User: What is the target, and where does the binder sit on it?

Expert: It is a probable molybdenum cofactor guanylyltransferase from Nitrospirota. The site lies toward the C-terminal end of the chain, where short helices and loops present hydrophobic side chains amid charged ones.

User: Here is the target sequence: MTGVLVAGGQSRRMGRDKRFLELGGQTLLQRTLSLLQSLFAEVLVALAEPVPQLTGRNYRVVTDLIPGCATLGGLYTGLASAGHPRIFAVGCDMPFLNPEAIQRLAGIDAQADVVMPKLATGLQPMHAVYSKACLPHLERMAKAKQLKVQALTEIPGLTVRLVSEKELLDVDPQLLSFFNINTPADLEFARKLLAGSGSERP

And the starting 84-residue minibinder: LYKHLKGLNPLDLFDVLLELGVELYRKFRKENPSLSVDEIMEMVKAELMKVRKEYERENGEPFSEQYFYIALRFVKHRMKKEEQ

The predicted pose of the binder on its target:
């Protein structure tokens, strides 16, 4: 399985490029990349545009094959460029990824074309497994401007495994893997959690 | 309680929900010794949702779904550990 960091999008809500915001002495991108490198022999970083800071050492940088399609374009590019039949795809805005939760998703259904968490907050398309069988559908969706990646779960020709919260709670009791940084308040919350809010008392 | 919700930032409300959730859990457990953790947590969730809705009404902005569900999961995890 190939690890794919989908890092093509930039959020301006934070006043700067979210990928390079720091948490615990690392950028959000570095945190995610280091985790993927610990789990997968092949790691790809999918970008909308080249980033001079990314040199391609111990991972491969790939640039969008289908421009103007946001996250879906990065997913397509990473999946198409992968050396293995399936990928684990993740964005850089989830600072508390759990190795055991990722390994659970990677191993829960080897025959699935899509392995995607379904939480109380919704589907998690940017913390999911995809097979190369998704490529024709991603290409068609891009042409039709249907950019919601989770729409893959409704395609009759794809084998879909939705993973419940209960199937993850034993390895990730607070489901912190799925916490997203979108705002300055979210970054502050992440720093609060990193300072040890989960180990002793409230 | 409601008089303290106006002007709280989202992180302050998170702390309020966490502490209140723990207190509500203990109260509902005492009143319902035989209910499961999940059954008590549904009662806690219902009460914390009232606090969330009042916060949103008084401050004119939605409270983060992420922070709300993380608070609930922190309450559940802490209370499961306490009951072991």
């Amino acid at each position: 399985m190939t690890g794919v960091l989908v890092a093509g999008g930039q959020s301006r809500r934070m006043g700067r490029d979210k990928r390079f915001l720091e948490l615990g002495g690392q950028t959000l991108l570095q945190r995610t990349l280091s985790l993927l490198q610990s789990l997968f022999a092949e790691v790809l970083v999918a970008l909308a545009e080249p980033v001079p800071q990314l040199t391609g050492r111990n991972y491969r940088v790939v640039t969008d094959l289908i421009p103007g399609c946001a996250t879906l374009g990065g997913l397509y590019t990473g999946l198409a460029s992968a050396g293995h039949p399936r990928i684990f795809a993740v964005g850089c805005d989830m600072p508390f990824l759990n190795p055991e939760a990722i390994q659970r998703l990677a191993g829960i259904d080897a025959q699935a074309d899509v392995v995607m968490p379904k939480l109380a907050t919704g589907l998690q398309p940017m913390h999911a497994v995809y097979s190369k069988a998704c490529l024709p559908h991603l290409e068609r969706m891009a042409k039709a401007k249907q950019l919601k990646v989770q729409a893959l779960t409704e395609i009759p020709g794809l084998t879909v495994r939705l993973v419940s919260e209960k199937e993850l709670l034993d390895v990730d009791p607070q489901l912190l893997s799925f916490f997203n940084i979108n705002t300055p308040a979210d970054l502050e919350f992440a720093r609060k959690l990193l300072a040890g809010s989960g180990s002793e008392r409230p | 309680l409601y008089k303290h919700l106006k002007g709280l930032n989202p992180l302050d409300l998170f702390d309020v929900l966490l502490e209140l959730g723990v207190e509500l859990y203990r109260k509902f457990r005492k009143e319902n010794p035989s209910l499961s953790v999940d059954e008590i947590m549904e009662m806690v969730k219902a009460e914390l949702m009232k606090v969330r809705k009042e916060y949103e009404r008084e401050n004119g902005e939605p409270f983060s779904e992420q922070y709300f569900y993380i608070a609930l999961r922190f309450v559940k995890h802490r209370m499961k550990k306490e009951e072991q």

How do they meet?

Expert: From binder helix 1, Leu11 and Phe14 rest on target Phe189, and Asp15 pairs with target Lys192. From helix 3, Gln66, Tyr67 and Ile70 gather around target Phe179, while Arg73, Phe74 and His77 lie along the loop containing target Gln174. Throughout, residues numbered up to 84 are the binder's, and higher ones are the target's.

All structures and binding effects here are computed estimates that still need experimental confirmation. Each step is compared with the reference, the best design so far.

User: Were the binder to carry E65M, how would it fare against the reference?

Expert: Likely worse. Both glutamate and methionine only graze target Thr121. Elsewhere, Phe74 loses Leu176 and His77 loses Pro173, but the local contacts offer no clear explanation.

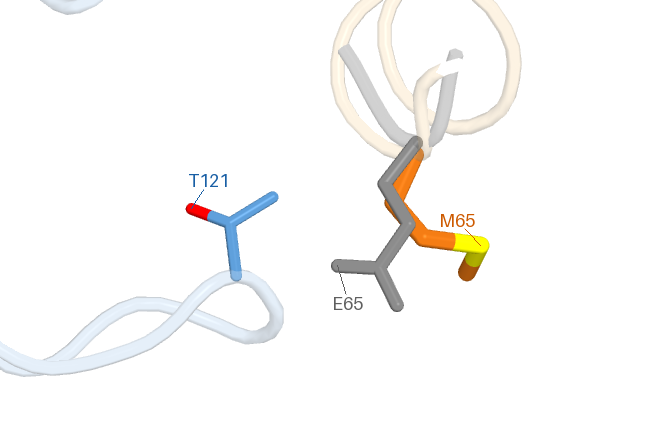
E65M beside target Thr121, with the old side chain gray, the new one orange and target residues blue. Here and below, any dashes link polar atoms that lie close in one sampled model; the text counts only contacts that most of the models share.

User: In which direction does D15S+R73K push binding?

Expert: Sharply downward, by prediction. Serine gives up Asp15's salt bridge to Lys192. Lys73 keeps the bridge to Glu165 but loses Leu175, while Tyr69 picks up Glu165. The missing charge pair is a plausible cause, though the two substitutions cannot be separated.

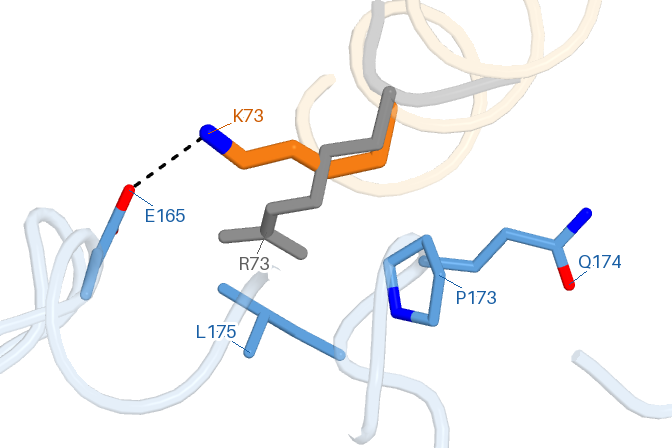
R73K with target Glu165, Pro173, Gln174 and Leu175.

User: Is L11K+E65H predicted to strengthen or weaken binding?

Expert: To weaken it greatly. Leu11 lies against Glu188 and Phe189, whereas lysine reaches only Lys192, a like charge. Ile70 also loses Phe189, and Tyr67 its backbone hydrogen bond to Asp186. His65 settles against Thr121, but that apparently cannot offset the disturbed hydrophobic patch.

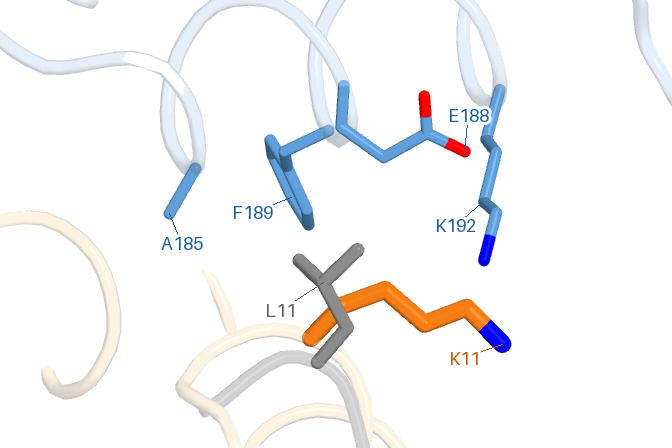
L11K with target Ala185, Glu188, Phe189 and Lys192.

User: How would a binder with E65N+Q66T fare?

Expert: Likely worse than the reference. Gln66 contacts Phe179 and Asn180 and hydrogen-bonds to the Asn180 backbone. Threonine, probably too short for that bond, just brushes Thr121 and Phe179. Asn65 remains as peripheral as the glutamate.

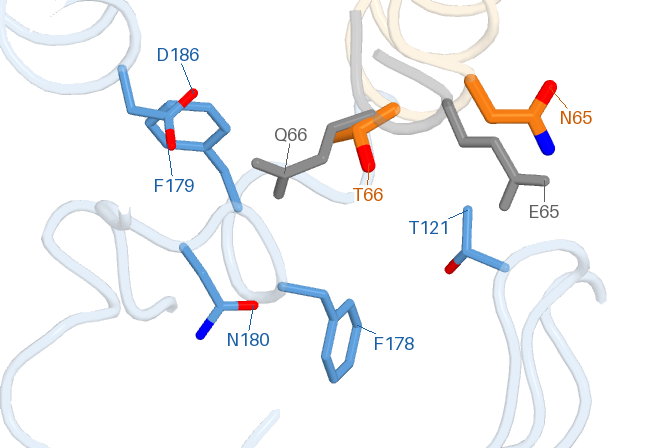
Q66T and E65N with target Thr121, Phe178, Phe179, Asn180 and Asp186.

User: Which way does R73I move binding?

Expert: Downward, in the prediction. Isoleucine preserves the packing on Gln174 and Leu175 but cannot form arginine's salt bridge to Glu165. Tyr69 gains a hydrogen bond to Glu165 and Leu11 gains contact with Lys192, yet these seem not to replace what the long, charged side chain supplies.

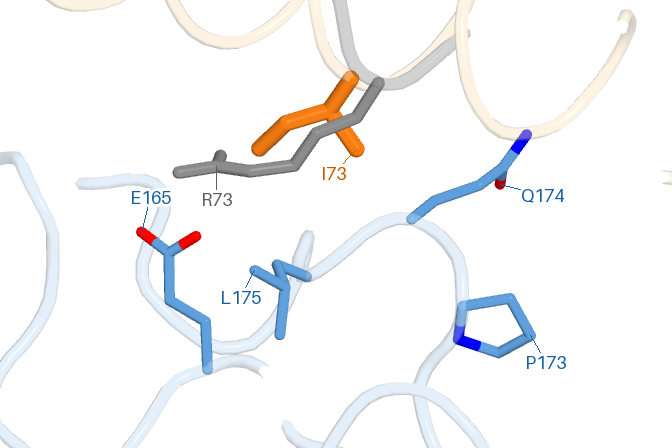
R73I with target Glu165, Pro173, Gln174 and Leu175.

User: Should R78W strengthen or weaken binding?

Expert: It is predicted to strengthen it. Arg78 has no lasting target contact, whereas tryptophan lies against Arg201 and Pro202 at the target's tail. A broad ring suits proline and the flat end of arginine, and the swap may also relieve charge repulsion. Leu11 gains Lys192, and Phe74 loses Leu176. This design becomes the reference.

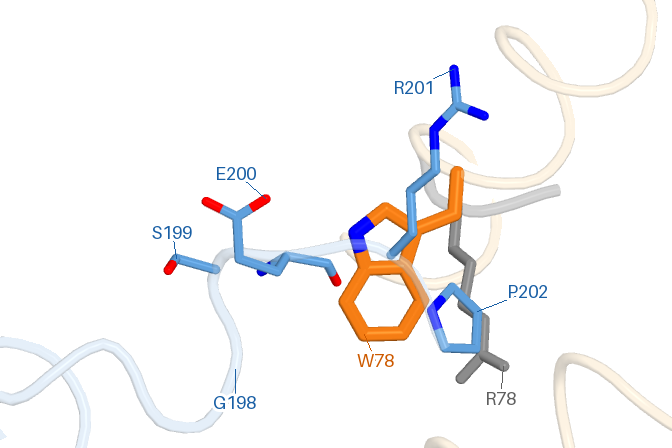
R78W with target Gly198, Ser199, Glu200, Arg201 and Pro202.

User: With L11F+F74L, how would the binder compare?

Expert: Likely far worse. Phe11 keeps Glu188 and Phe189 but trades Lys192 for Ala185, and Tyr67 loses a hydrogen bond to the Ala185 backbone. The smaller Leu74 keeps Gln174 but not Leu193. The new ring may crowd its surroundings, though either substitution could contribute.

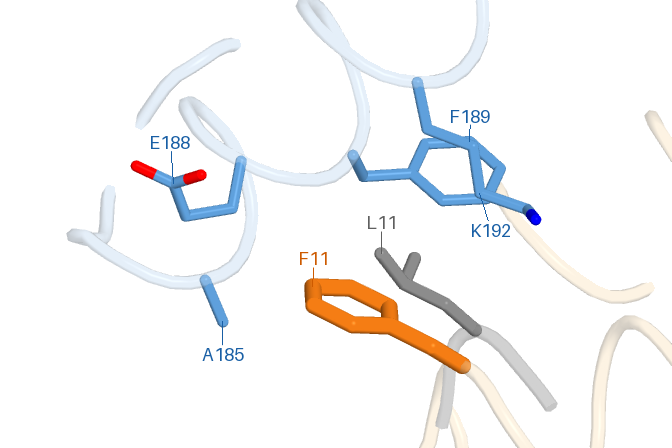
L11F with target Ala185, Glu188, Phe189 and Lys192.

User: Where does Y67W+F74I push binding?

Expert: Nowhere; predicted binding stays about level. Trp67 retains Phe189 and a hydrogen bond to Asp186 and packs against Ala185, but gives up Phe179 and tyrosine's backbone bonds. Ile74 loses Leu193 and hardly reaches Gln174. The effects may be small or may cancel, and the reference stands.

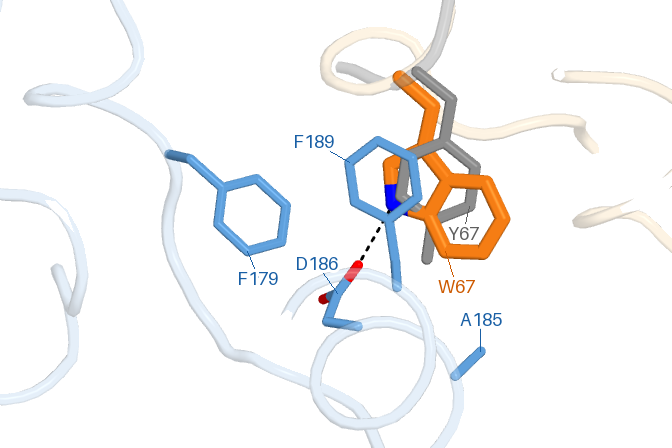
Y67W with target Phe179, Ala185, Asp186 and Phe189.

User: Is R73Y expected to strengthen or weaken binding?

Expert: To weaken it. Tyrosine keeps Gln174 and Leu175 and adds Leu169, but replaces the Glu165 salt bridge with a neutral hydrogen bond. As with isoleucine, packing seems a poor replacement for arginine's charge and reach.

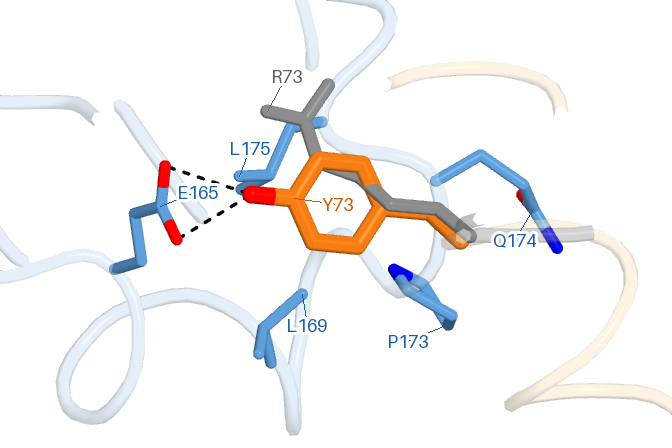
R73Y with target Glu165, Leu169, Pro173, Gln174 and Leu175.

User: Were the binder to carry F14W+E82R, how would it fare?

Expert: Likely better. The larger Trp14 keeps Phe189 and Lys192 and extends to Leu193. Glu82 has no stable contact, but Arg82 meets Pro202, and neighboring Lys81 forms a salt bridge with Glu200. Gln66 packs less against Asn180. Wider hydrophobic coverage and a better charge match at the tail may both help. Both substitutions enter the reference.

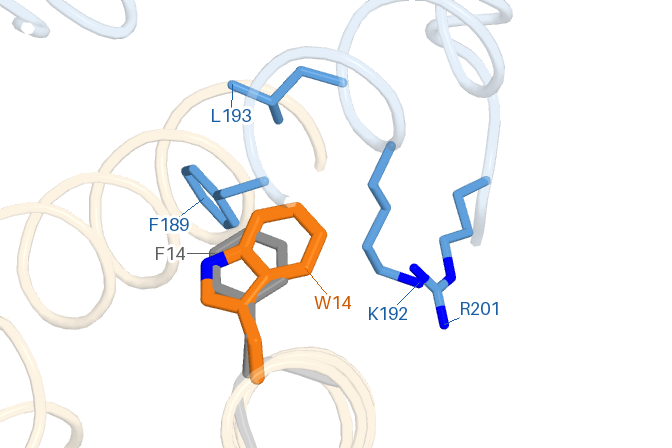
F14W with target Phe189, Lys192, Leu193 and Arg201.

User: In which direction does W14F+H77E push binding?

Expert: Downward, according to the model. Returning to phenylalanine loses Leu193. Glu77 touches Pro173 as histidine does, but the Lys81 bridge to Glu200 disappears. New contacts from Tyr69 to Ala120 and Thr121, and from Phe74 to Leu176, do not appear to compensate. This fits a benefit from Trp14 without isolating it.

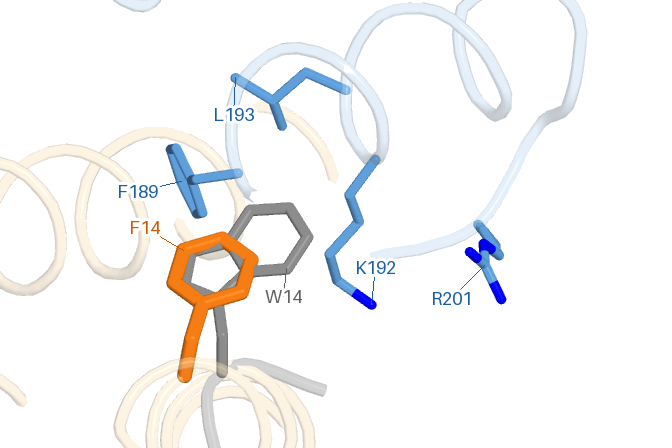
W14F with target Phe189, Lys192, Leu193 and Arg201.

User: Is L11W+W78M predicted to strengthen or weaken binding?

Expert: To weaken it considerably. Met78 loses tryptophan's hold on Arg201 and Pro202. Trp11 keeps Phe189 and Lys192 but drops Glu188. Nearby, Trp14 and Asp15 both lose Lys192, and Ile70 loses Phe189, suggesting that bulk at position 11 displaces its neighbors.

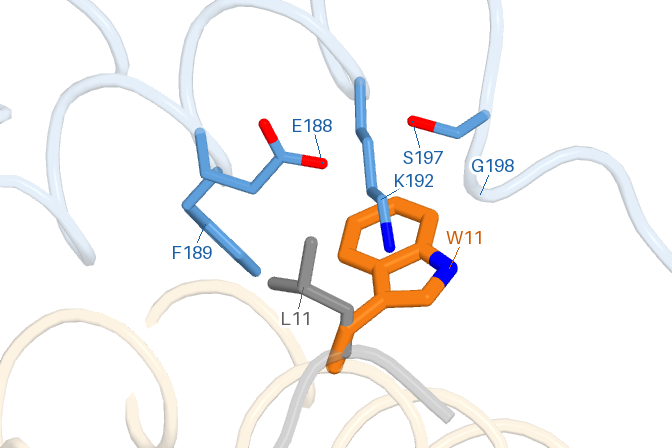
L11W with target Glu188, Phe189, Lys192, Ser197 and Gly198.

User: How would Q66H fare against the reference?

Expert: Likely worse. Histidine rests on Thr121, abandoning Phe179 and the hydrogen bond to the Asn180 backbone. Threonine loses that bond too, which suggests glutamine's flexible amide has the reach and geometry for this spot.

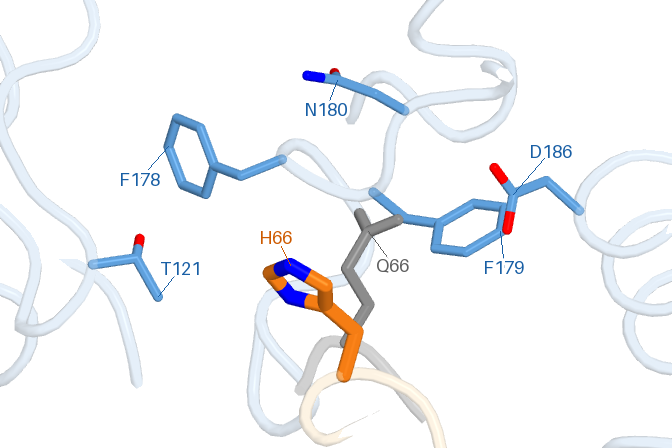
Q66H with target Thr121, Phe178, Phe179, Asn180 and Asp186.

User: Which way does Y67W+F74Y move binding?

Expert: Upward, by prediction. Trp67 again packs against Ala185 and Phe189 and bonds to Asp186, giving up Phe179 and the backbone bonds. Tyr74 keeps Gln174 but loses Leu193, while Arg73 gains a hydrogen bond to the Gln174 backbone. A polar-tipped ring may suit this loop better than isoleucine, although the earlier Y67W step starts from a different reference. The contacts only partly explain the gain, and the pair is carried forward.

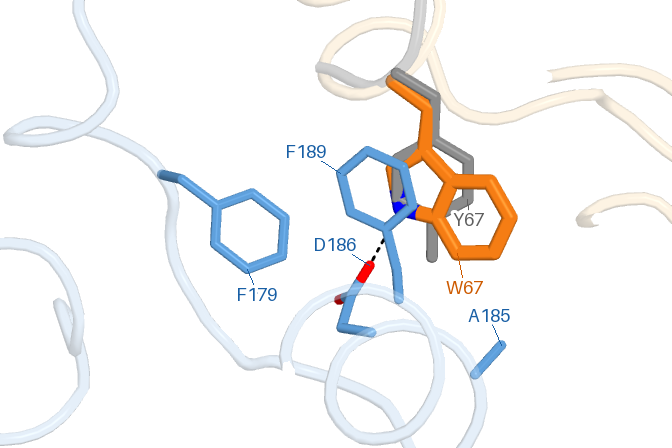
Y67W with target Phe179, Ala185, Asp186 and Phe189.

User: Should L11P+V22M strengthen or weaken binding?

Expert: It is predicted to weaken it severely. Pro11 loses Glu188 and Phe189, keeping just Lys192, and proline may distort helix 1. Met22 touches Pro202 as valine does. Gln66 and Trp67 gain contacts around Asp186 and Phe179, but Ile70 loses Phe189 and Arg73 its backbone bond, suggesting a shifted fit.

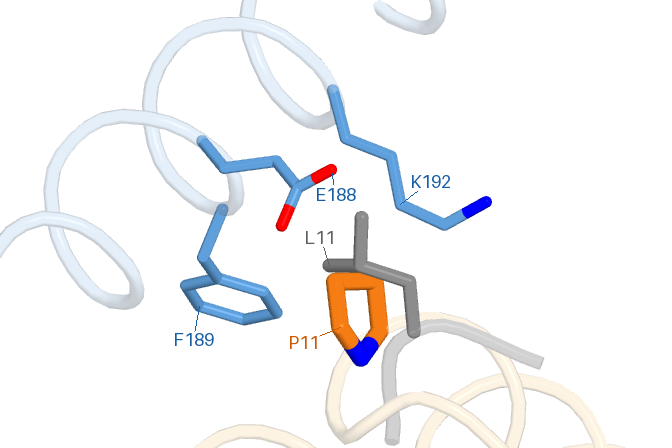
L11P with target Glu188, Phe189 and Lys192.

User: Were the binder to carry W67M+W78R, how would it do?

Expert: Likely worse. Met67 keeps Phe189 but loses Ala185 and cannot donate a side-chain hydrogen bond to Asp186. Arg78 again finds no lasting partner, while Trp14 loses Leu193 and Val22 loses Pro202. Both missing rings plausibly matter.

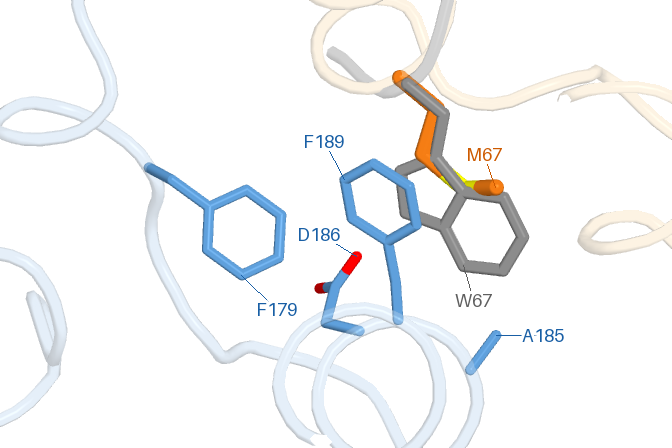
W67M with target Phe179, Ala185, Asp186 and Phe189.

User: In which direction does D15F+Y74F push binding?

Expert: Steeply downward, in the prediction. In this reference Asp15 bridges to both Lys192 and Arg201, whereas phenylalanine merely leans on Lys192. Phe74 regains Leu193, and Glu65 and Tyr69 add peripheral contacts, but Trp14 loses Lys192 and Val22 loses Pro202. As with serine, the missing negative charge is the natural suspect, though neither is tested alone.

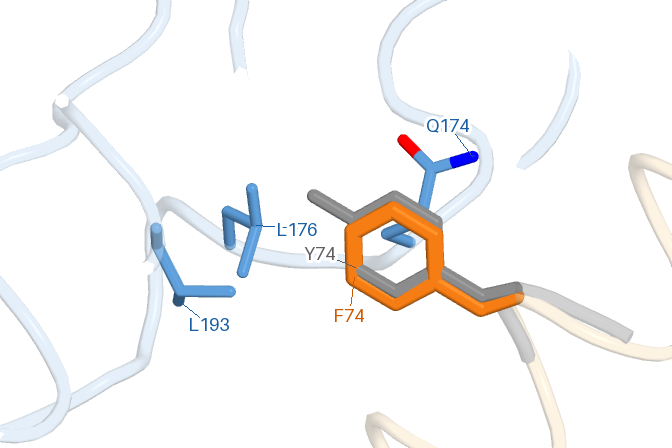
Y74F with target Gln174, Leu176 and Leu193.

User: Is W67K predicted to strengthen or weaken binding?

Expert: To weaken it. Lysine forms a salt bridge with Asp186 and touches Phe179 and Phe189, but loses Ala185. Burying a charge between two phenylalanines is probably costly. Tyrosine and tryptophan instead offer a ring together with a neutral hydrogen-bond donor.

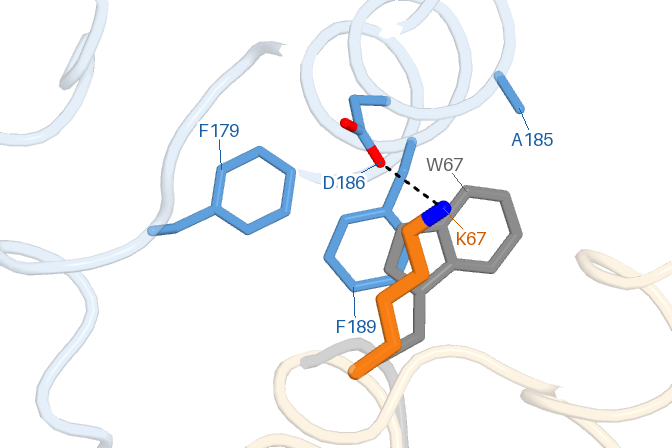
W67K with target Phe179, Ala185, Asp186 and Phe189.

User: Which design comes out best overall?

Expert: The one carrying F14W+Y67W+F74Y+W78 is easiest to describe by its full set of substitutions from the start: F14W+Y67W+F74Y+R78W+E82R. It is predicted to bind far better than the starting design, with a confidently modelled interface.

Its sequence is: LYKHLKGLNPLDLWDVLLELGVELYRKFRKENPSLSVDEIMEMVKAELMKVRKEYERENGEPFSEQWFYIALRYVKHWMKKREQ

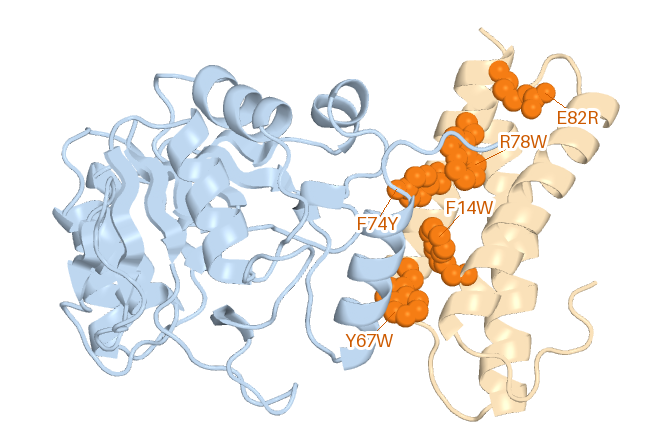
The final complex, with the target pale blue, the binder pale orange and side chains that differ from the start as orange spheres.

User: What does this target want from a binder?

Expert: The predictions favor hydrophobic coverage of target Phe189 by binder Leu11, Trp14, Trp67 and Ile70. Leucine looks best sized for position 11, while position 67 favors an aromatic ring that can hydrogen-bond to target Asp186.

Around that core, they favor Asp15 facing target Lys192 and Arg201, and Gln66 reaching the Asn180 backbone. Arg73 and Tyr74 suit the target's Gln174 loop, where the final arginine bonds to the backbone and no longer bridges to Glu165. At the target's tail, binder Trp78 covers Arg201 and Pro202, Lys81 pairs with Glu200, and Arg82 bonds to the Pro202 backbone. Of the retained substitutions, only R78W shows its predicted benefit alone.

The predictions disfavor lysine, proline or aromatic bulk at binder position 11 and loss of the acid at 15, although that evidence comes from paired substitutions. They also argue against replacing Gln66, putting isoleucine or tyrosine at 73, and giving up the rings at 67 and 78.